Interviewer: One arginine on a target helix sits at the heart of this site, held by two of the binder's loops. The target is a VapC family toxin from a bacterial type II toxin-antitoxin system, and the binder is a nanobody. Both are numbered sequentially along the chains shown here.

Target sequence: MEKVIIDTDLYIDWINGGGHEDFLIQRPFLRYMSAVVLMELRAGASRQADRALVQRLYDTFARTGRLLNPSPSVFWEAGRVLLLLQRSFHYELKKRFPIINDVLIALTCREIGATLISRNVKDFKTIQRLVPFRLIAIE
Starting nanobody: DVQLVESGGGVVQPGGSLRLSCVASGYTFRFLGSGWYRQAPGKEREKVAHISYNGKTNYADSAKGRFTISRDESKNTVYLQMNSLRPEDTAAYYCRALLDFFTPAYWGQGTLVTVSS

Predicted complex (target, then binder):
Amino acid sequence: MEKVIIDTDLYIDWINGGGHEDFLIQRPFLRYMSAVVLMELRAGASRQADRALVQRLYDTFARTGRLLNPSPSVFWEAGRVLLLLQRSFHYELKKRFPIINDVLIALTCREIGATLISRNVKDFKTIQRLVPFRLIAIE
Amino acid sequence: DVQLVESGGGVVQPGGSLRLSCVASGYTFRFLGSGWYRQAPGKEREKVAHISYNGKTNYADSAKGRFTISRDESKNTVYLQMNSLRPEDTAAYYCRALLDFFTPAYWGQGTLVTVSS
Repeated sequence: MEKVIIDTDLYIDWINGGGHEDFLIQRPFLRYMSAVVLMELRAGASRQADRALVQRLYDTFARTGRLLNPSPSVFWEAGRVLLLLQRSFHYELKKRFPIINDVLIALTCREIGATLISRNVKDFKTIQRLVPFRLIAIE
Repeated sequence: DVQLVESGGGVVQPGGSLRLSCVASGYTFRFLGSGWYRQAPGKEREKVAHISYNGKTNYADSAKGRFTISRDESKNTVYLQMNSLRPEDTAAYYCRALLDFFTPAYWGQGTLVTVSS
């Protein structure tokens, strides 16, 4: 089975309208959860039902041993990638805080050999120019 | 052994109303998501309505303004209220429920809706 990590934006679409259920649940992927993705989902969960669902996501992936923190090596390499994004692609980290999370997610995918599934094509394609990782771009 | 059982289908005249019900047995937790699909003869199965874990709903364009999905969490039941029915609504209607993250969605056996004069 292909290892995958699902980006925050697909989970948001699913939470709000059931979108992308095939990628999240039905396809025979080996799904891992990024703690960074869960942090973003929890921070955006303004309704009680949304908070309850994010808790259920956390519990499910933690219980099965598929909830991943960025490793020290991922954080170290992220520093290099963020420097290059600023110098070569003019990202302003003070204005683009989510890019830090995107880099951590992408590098975690690289480290475990997982494919990232995301709708954020522009940012992840830019990161791909600096470090190789597999991406499935959803429209 | 989880089972989804639909009811409420039948024959109705154009402009009429029907209420479909889908009861999950053998399951005691809140659905992760549920919806109604339909398949007319010779057509692909299509989503009609969806209700998310958080209670948000969405509808196919052909159903907006006429159909309402709802649920009763205490009864593990999902409803589809169909108003202003048209002949093109004639189809087999299937309940679909997602009960857990690592388990494929469950489908009911279907209930037939016929709209004709």

Which arginine is it, and what surrounds it?

Designer: It is the target's Arg56. In the starting design, the binder's Tyr27, Arg30 and Leu32 in CDR1 and Leu99 and Phe101 in CDR3 all contact it. Nearby, the target offers greasy surface at Trp14, Ile25, Leu53 and Leu57, and acidic residues at Glu21, Asp22 and Asp50. Structures and outcomes alike are computed: binding is judged from modelled complexes and how well their interfaces score, not from measurements. Each step is compared with the reference, the best design so far.

Interviewer: The first step combines R30G in CDR1 with A105V in CDR3. What happens?

Designer: Predicted affinity decreases, and the reference stays as it is. Arg30 uses its backbone to hydrogen-bond to the target's Arg56, while Ala105 only grazes the target's Gln26. The variant's model is too uncertain to show new contacts. Glycine still has a backbone, but it is more flexible, which may make that bond harder to hold. The two mutations are not separated.

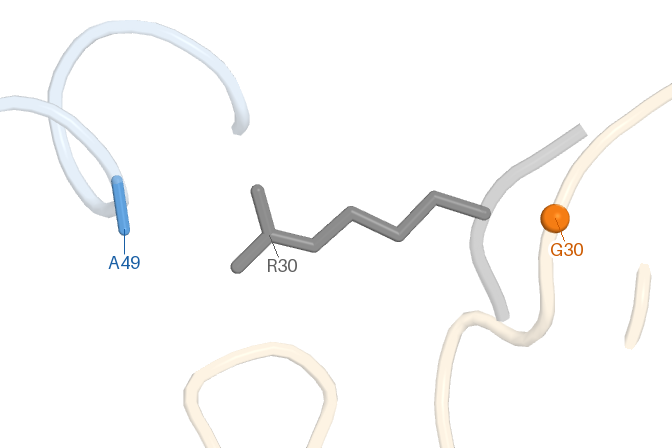
Close-up of R30G, with the old side chain in gray, the new one in orange and the target's Ala49 in blue. Here and below, any dashes link polar atoms that lie close in one sampled model; a bond that most other predictions lack is treated as absent in the text.

Interviewer: Next, S52D and K56R, both in CDR2?

Designer: The variant is predicted to bind worse, so the reference is unchanged. The side chain of Ser52 hydrogen-bonds to the backbone of the target's Ile15, and Lys56 rests against the target's Asn16. No reliable placement is available for either replacement. K56R keeps its positive charge, whereas S52D puts a negative charge where a small neutral group sat. That makes the aspartate the likelier problem, though this pair cannot prove it.

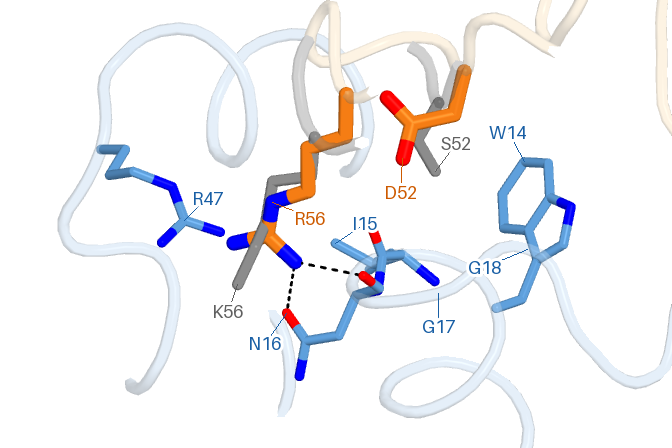
Close-up of S52D and K56R near the target's Ile15, Asn16, Gly17 and Gly18.

Interviewer: What about N54S in CDR2 together with F102D in CDR3?

Designer: Predicted affinity is essentially unchanged, and the reference is kept. Asn54 starts out well connected: it hydrogen-bonds to the target's Asp50 and to the backbone of Ile15, bonds to Arg47 through its own backbone, and touches Ala49 and Asp50. Ser54 keeps only a contact with the target's Gly17. At 102, phenylalanine gives up Thr60, Phe61 and Thr64, while aspartate forms salt bridges with the target's Arg31 and Arg66. Phe101 also gains the target's Leu53. The new charge pairs may offset the lost contacts.

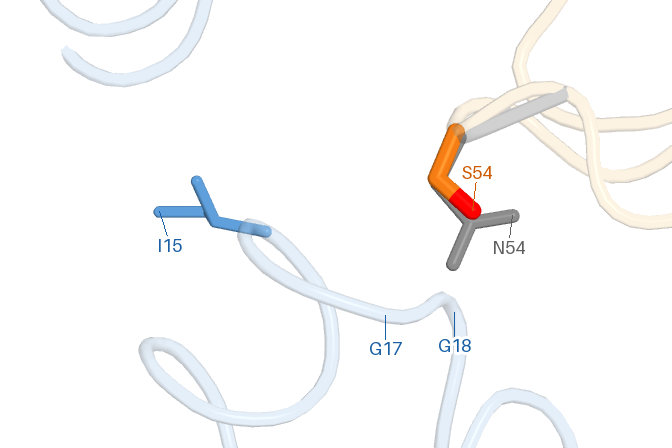
Close-up of N54S, with the old binder laid onto the new pose, beside the target's Ile15, Gly17 and Gly18.

Interviewer: Then R96Y and F101R, both in CDR3?

Designer: Predicted binding is weaker, and the reference holds. Arg96 forms a salt bridge with the target's Glu21, and Phe101 lies against Trp14, Arg56, Leu57 and Thr60. The new contacts cannot be read with confidence. Tyrosine cannot replace the charge pair, and arginine brings a charge to a largely greasy spot, so both changes plausibly hurt. Their shares remain unknown.

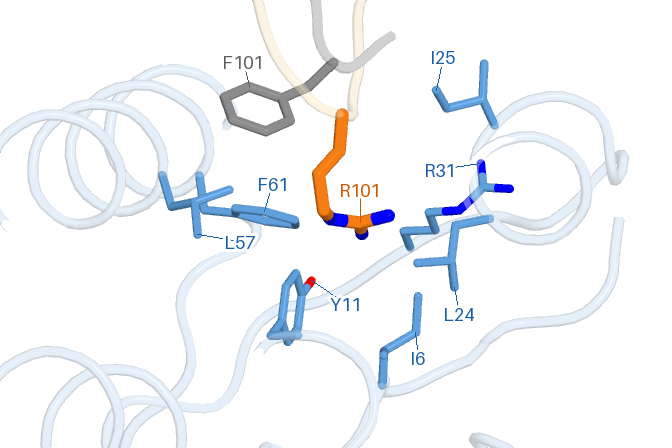
Close-up of F101R, with the target's Tyr11, Ile25, Arg31, Leu57 and Phe61 among the residues drawn.

Interviewer: The next step has three mutations: R30Y, Y53M and L99F. How does it fare?

Designer: It is expected to be a weaker binder, and the reference does not move. Arg30 and Leu99 both reach the target's Arg56 through backbone hydrogen bonds, which a new side chain does not directly remove. Tyr53, in CDR2, sits against the target's Ala52 and Leu53; methionine stays greasy but loses the aromatic ring. That loss may matter, but with three changes and no dependable model of the variant, the cause stays open.

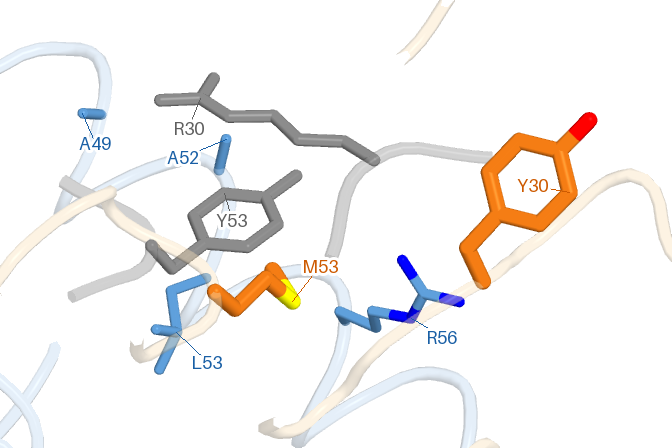
Close-up of R30Y and Y53M near the target's Ala49, Ala52, Leu53 and Arg56.

Interviewer: And S52T, Y53W and D100N?

Designer: Predicted affinity falls, so the reference carries on. Ser52 has its side-chain bond to the backbone of the target's Ile15, Tyr53 covers Ala52 and Leu53, and Asp100 in CDR3 only just meets Ile25 and Arg56. The replacements have no trustworthy positions. Threonine and tryptophan are both bulkier than what they replace, so crowding in CDR2 is one possible reason. Losing the negative charge at 100 could also contribute, and the step does not tell these apart.

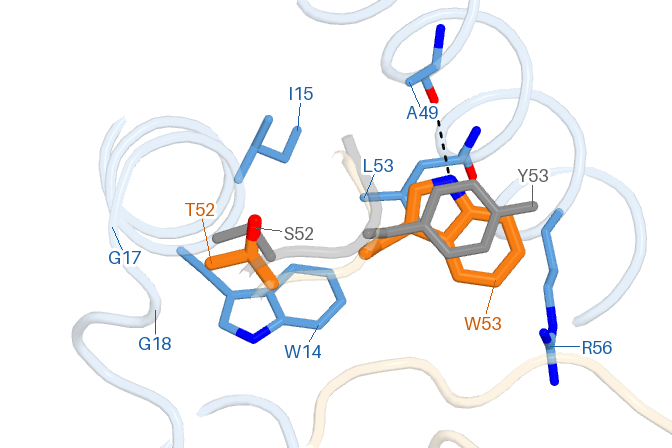
Close-up of S52T and Y53W, with the target's Ile15, Gly17, Ala49, Leu53 and Arg56 among the residues drawn.

Interviewer: Now L32Y in CDR1, with L98Y and F101Q in CDR3?

Designer: This variant is predicted to bind worse than the reference, which remains in place. Leu32 covers the target's Trp14 and Arg56, Leu98 covers Glu21 and Ile25, and Phe101 reaches Trp14, Arg56, Leu57 and Thr60. How the new side chains sit is unclear. All three mutations add polar groups where greasy side chains were, a plausible reason for the drop, but none can be singled out.

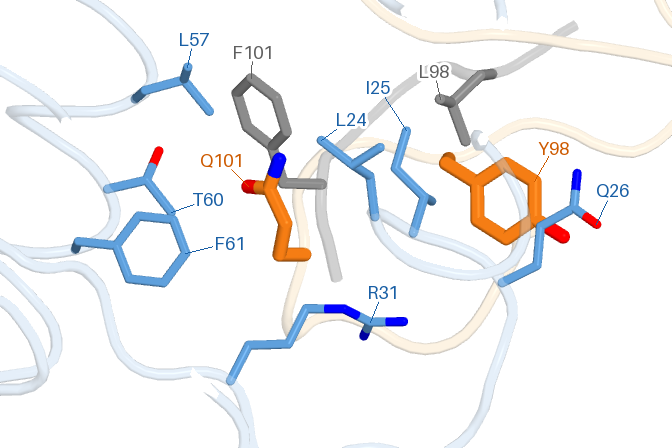
Close-up of L98Y and F101Q, with the target's Ile25, Gln26, Leu57, Thr60 and Phe61 among the residues drawn.

Interviewer: A milder-looking pair follows: L98M and F101Y. What do the predictions say?

Designer: Predicted binding is weaker again, and the reference survives. The starting contacts are the same: Leu98 on the target's Glu21 and Ile25, Phe101 on Trp14, Arg56, Leu57 and Thr60. Methionine is still greasy, and tyrosine keeps the ring while adding a hydroxyl. That extra polarity may be unwelcome at 101, but the contacts do not settle which change costs more.

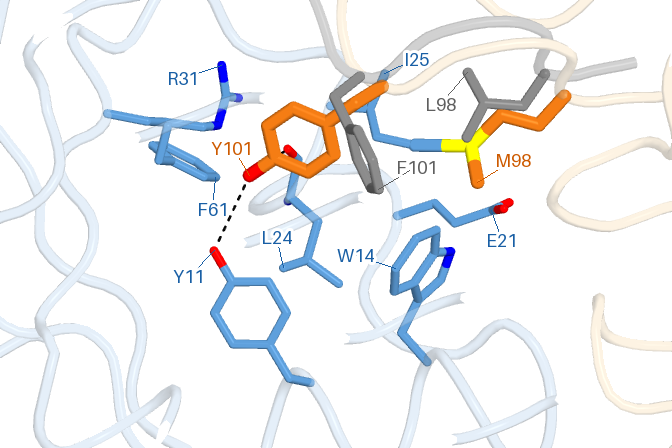
Close-up of L98M and F101Y, with the target's Trp14, Glu21, Ile25 and Phe61 among the residues drawn.

Interviewer: Next come N54Q in CDR2 and L99V in CDR3?

Designer: Predicted affinity decreases, leaving the reference as it was. Asn54 brings its hydrogen bonds to the target's Asp50, Arg47 and the backbone of Ile15, and Leu99 its backbone bond to Arg56. Glutamine keeps the same polar group on a longer chain, and valine stays greasy. Nothing in the known contacts explains the loss, and the variant's own contacts are not resolved.

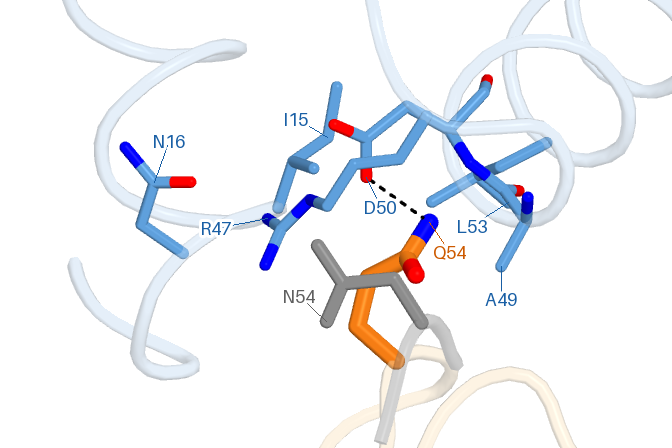
Close-up of N54Q near the target's Ile15, Asn16, Arg47, Ala49, Asp50 and Leu53.

Interviewer: Position 54 changes again, with N54Y alongside N58L, also in CDR2. Better or worse?

Designer: Worse: predicted affinity falls, and the reference is retained. Asn54 has its polar partners as before, and Asn58 touches the target's Gly17. The variant cannot be placed with assurance. A bulky aromatic ring is a poor substitute for a compact polar group next to Asp50, which may explain part of the drop. N58L was not tried alone, so its share is unknown.

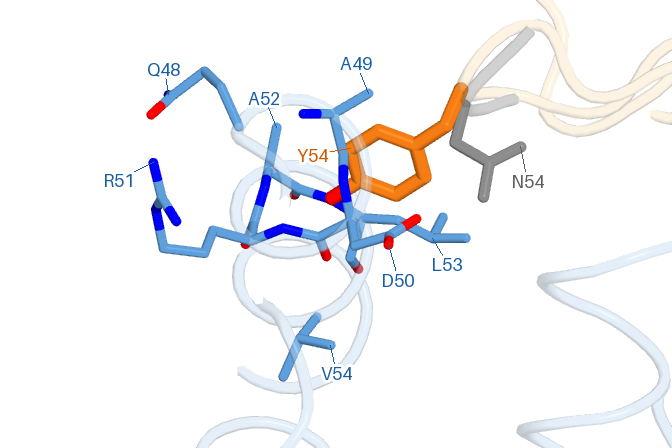
Close-up of N54Y, laid onto the earlier design's pose, with the target's Ala49, Asp50, Ala52 and Leu53 among the residues drawn.

Interviewer: What do F29K in CDR1 and S52A in CDR2 do?

Designer: Predicted affinity increases, and this variant becomes the new reference. Phe29 has no lasting contact with the target, while Lys29 lies against Arg56. Ala52 gives up the side-chain hydrogen bond to the backbone of Ile15 and now only brushes that residue. Elsewhere, the binder's Asp100 gains a salt bridge with the target's Arg56, and Phe102 loses Thr64. The new salt bridge may outweigh the lost hydrogen bond. Lysine and arginine are both positive, so their contact is not an obvious source of the gain.

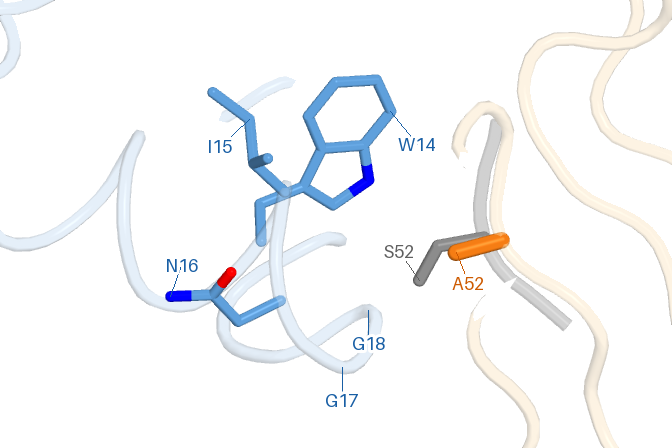
Close-up of S52A near the target's Trp14, Ile15, Asn16, Gly17 and Gly18.

Interviewer: From that new reference, the next step makes K29L, A52T and L98R. What follows?

Designer: Predicted affinity falls sharply, and the new reference stands. In it, Lys29 touches the target's Arg56, Ala52 barely meets Ile15, and Leu98 covers Trp14, Glu21 and Ile25. The variant's contacts are not dependable. Arginine at 98 puts a charge against Trp14 and Ile25, a likely burden even with Glu21 close by. The other two mutations may add to it.

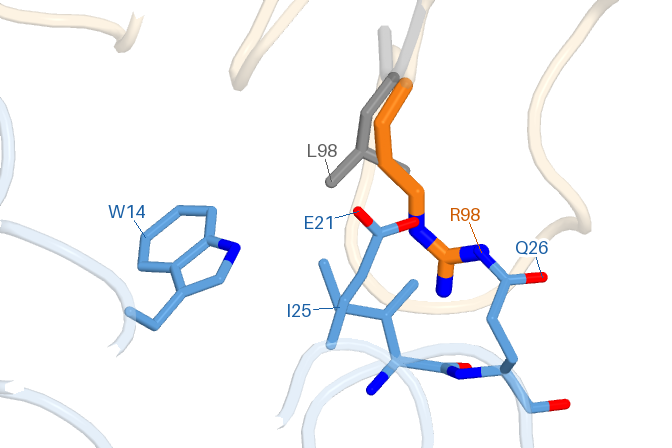
Close-up of L98R, laid onto the earlier design's pose, near the target's Trp14, Glu21, Ile25 and Gln26.

Interviewer: And L32R with F101L?

Designer: It is expected to be a far weaker binder, so the reference is not replaced. Leu32 sits on the target's Trp14 and Arg56, and Phe101 on Trp14, Ile25, Arg56, Leu57 and Thr60. No firm picture of the new contacts emerges. L32R brings a positive charge towards the positive Arg56, which probably hurts. F101L trims a ring but stays greasy, and its effect cannot be separated here.

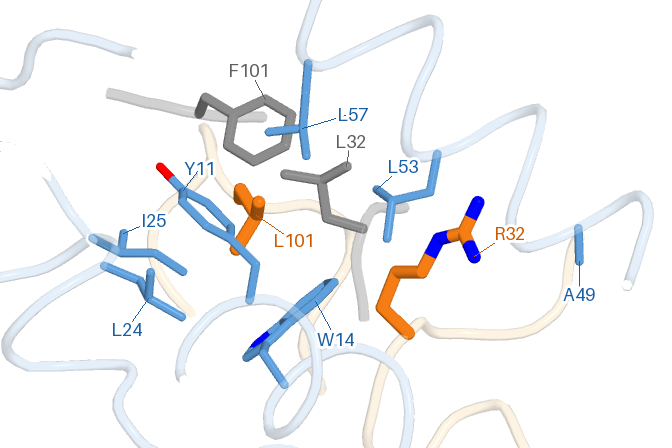
Close-up of L32R and F101L, with the target's Trp14, Ile25, Leu53 and Leu57 among the residues drawn.

Interviewer: Now N54R in CDR2 and A105Y in CDR3. Where does that lead?

Designer: To much stronger predicted binding, and to a new reference. Arg54 forms a salt bridge with the target's Asp50, hydrogen-bonds to Asn16, bonds backbone to backbone with Ile15, and touches both Ile15 and Asn16. Ala105 merely skims Glu21 and Gln26, whereas Tyr105 hydrogen-bonds to Glu21 and Asp22 and covers Glu21 and Ile25. There are costs: Tyr27 and Leu99 lose their hydrogen bonds to Arg56, and Leu32 trades Arg56 for Leu53. The new partners for the target's acidic residues plausibly outweigh these, but the step does not divide the gain between its mutations.

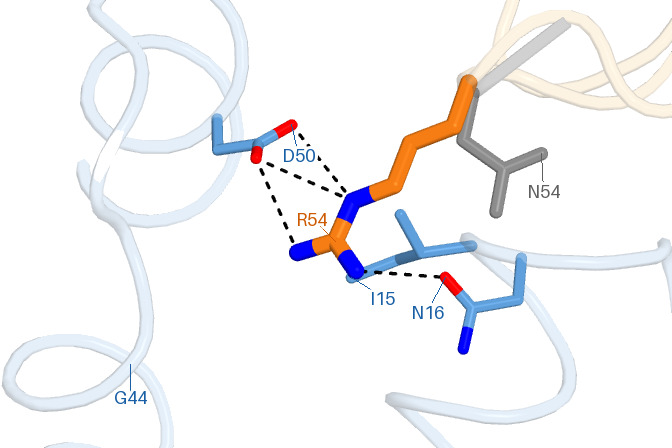
Close-up of N54R, with the old binder laid onto the new pose, near the target's Ile15, Asn16, Gly44 and Asp50.

Interviewer: Three CDR3 mutations come next: R96K, D100E and F101L. Do they help?

Designer: Yes, this variant is predicted to bind better, and it becomes the reference. Not every local change looks like a gain. Arg96 has salt bridges with the target's Glu21 and Asp22, while Lys96 barely meets Asp22. Glu100 keeps the salt bridge with Arg56. Phe101 touches Tyr11, Trp14, Ile15, Leu53 and Leu57; Leu101 touches Trp14, Arg56 and Leu57. Meanwhile Tyr27 regains its hydrogen bond to Arg56, Leu32 returns to Arg56, and Arg30 reaches Ala49. The renewed grip on Arg56 may account for the improvement, but no single mutation can claim it.

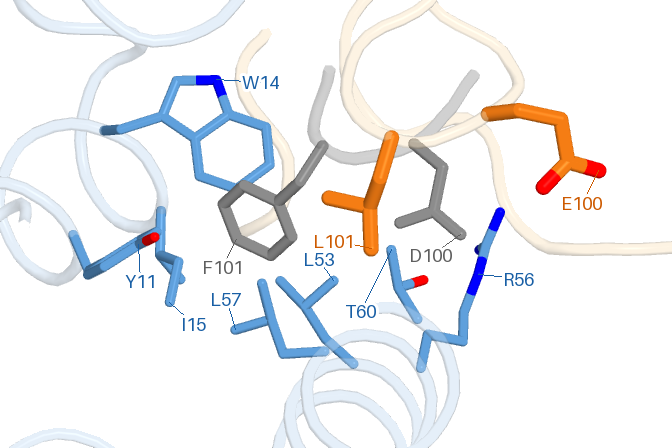
Close-up of D100E and F101L, with the target's Trp14, Leu53, Arg56 and Leu57 among the residues drawn.

Interviewer: What about two glutamates in CDR3, T103E and Y105E?

Designer: Predicted affinity drops by a wide margin, and the reference stays. Thr103 has a backbone hydrogen bond to the target's Gln26; Glu103 has no steady contact. Tyr105 loses its bonds to Glu21 and Asp22, and Glu105 bonds to Gln26 instead, with its negative charge close to Glu21. Leu101 also lets go of Trp14 and Arg56. Repulsion between like charges is the likely main reason, although T103E may contribute.

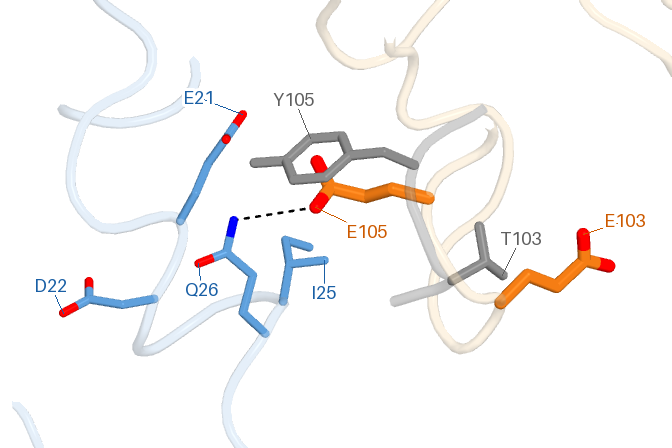
Close-up of T103E and Y105E near the target's Glu21, Asp22, Ile25 and Gln26.

Interviewer: And G33A in CDR1 with E100D in CDR3?

Designer: Predicted affinity holds steady, and the reference is kept. Position 33 only grazes the target's Glu21 before and after. Asp100 keeps the salt bridge with Arg56 that Glu100 makes, and Leu98 loses its contact with Glu21. Both acids carry the same charge, which fits the flat result.

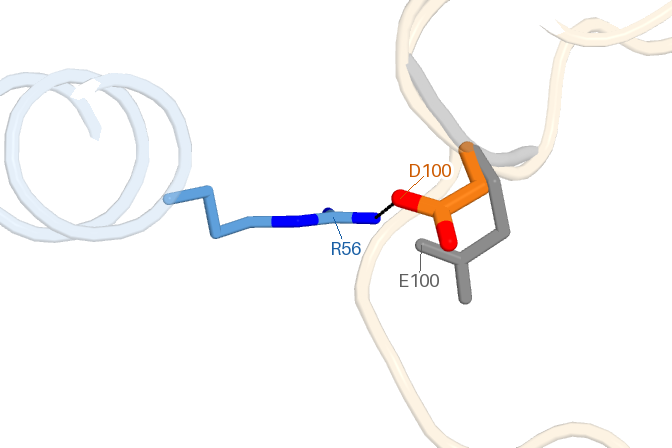
Close-up of E100D beside the target's Arg56.

Interviewer: Then Y27S in CDR1 and Y53R in CDR2?

Designer: The pair is predicted to bind far worse, so the reference remains. Tyr27 hydrogen-bonds to the target's Arg56. Tyr53 covers Ile15, Ala49 and Leu53, and its side chain bonds to the backbone of Ala49. The replacements cannot be located reliably. Arginine swaps an aromatic ring for a charge beside greasy neighbors, a probable part of the loss, and Y27S may add its own.

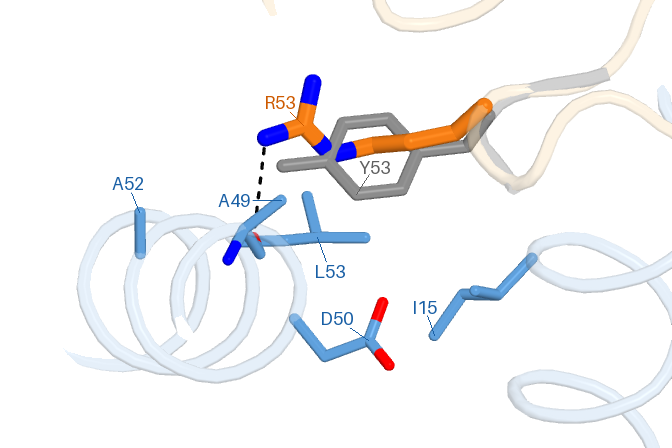
Close-up of Y53R near the target's Ile15, Ala49, Asp50, Ala52 and Leu53.

Interviewer: Which design is best overall, then?

Designer: The one carrying F29K, S52A, N54R, R96K, D100E, F101L and A105Y. It is predicted to bind far better than the starting design.

Final nanobody: DVQLVESGGGVVQPGGSLRLSCVASGYTKRFLGSGWYRQAPGKEREKVAHIAYRGKTNYADSAKGRFTISRDESKNTVYLQMNSLRPEDTAAYYCKALLELFTPYYWGQGTLVTVSS

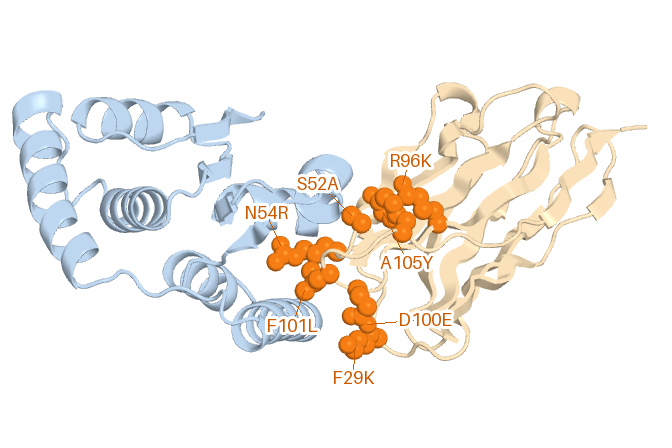
The whole final complex, with the target in pale blue, the binder in pale orange and the side chains that differ from the start as orange spheres.

Interviewer: So what does this target want from a binder?

Designer: The predictions favor a firm hold on Arg56, with a negative side chain at binder position 100. Aspartate and glutamate both form the salt bridge, and exchanging them alongside G33A changes nothing. Around it, greasy side chains suit the surface near Trp14, Ile25 and Leu57. Leucine looks best at 32 and 98, since every replacement there appears in a weaker variant. Position 101 accepts phenylalanine or leucine, though F101L also appears in one poor combination.

In CDR2, Tyr53 looks worth keeping: methionine, tryptophan and arginine all come with losses. Position 52 favors something small, as alanine does well while aspartate and threonine do not. At 54, arginine suits Asp50 and Asn16. At 105, tyrosine suits Glu21 and Asp22.

Interviewer: And what should a designer avoid?

Designer: Negative charge facing Glu21 and Asp22, and charged side chains at 32, 53, 98 or 101, where greasy contacts dominate. Care is also wise at 30, 99 and 103, which bond through their backbones: no mutation there accompanies a predicted gain. Most steps combine mutations, so these lessons are leads rather than proven single effects, and whether any of these designs really binds is unknown.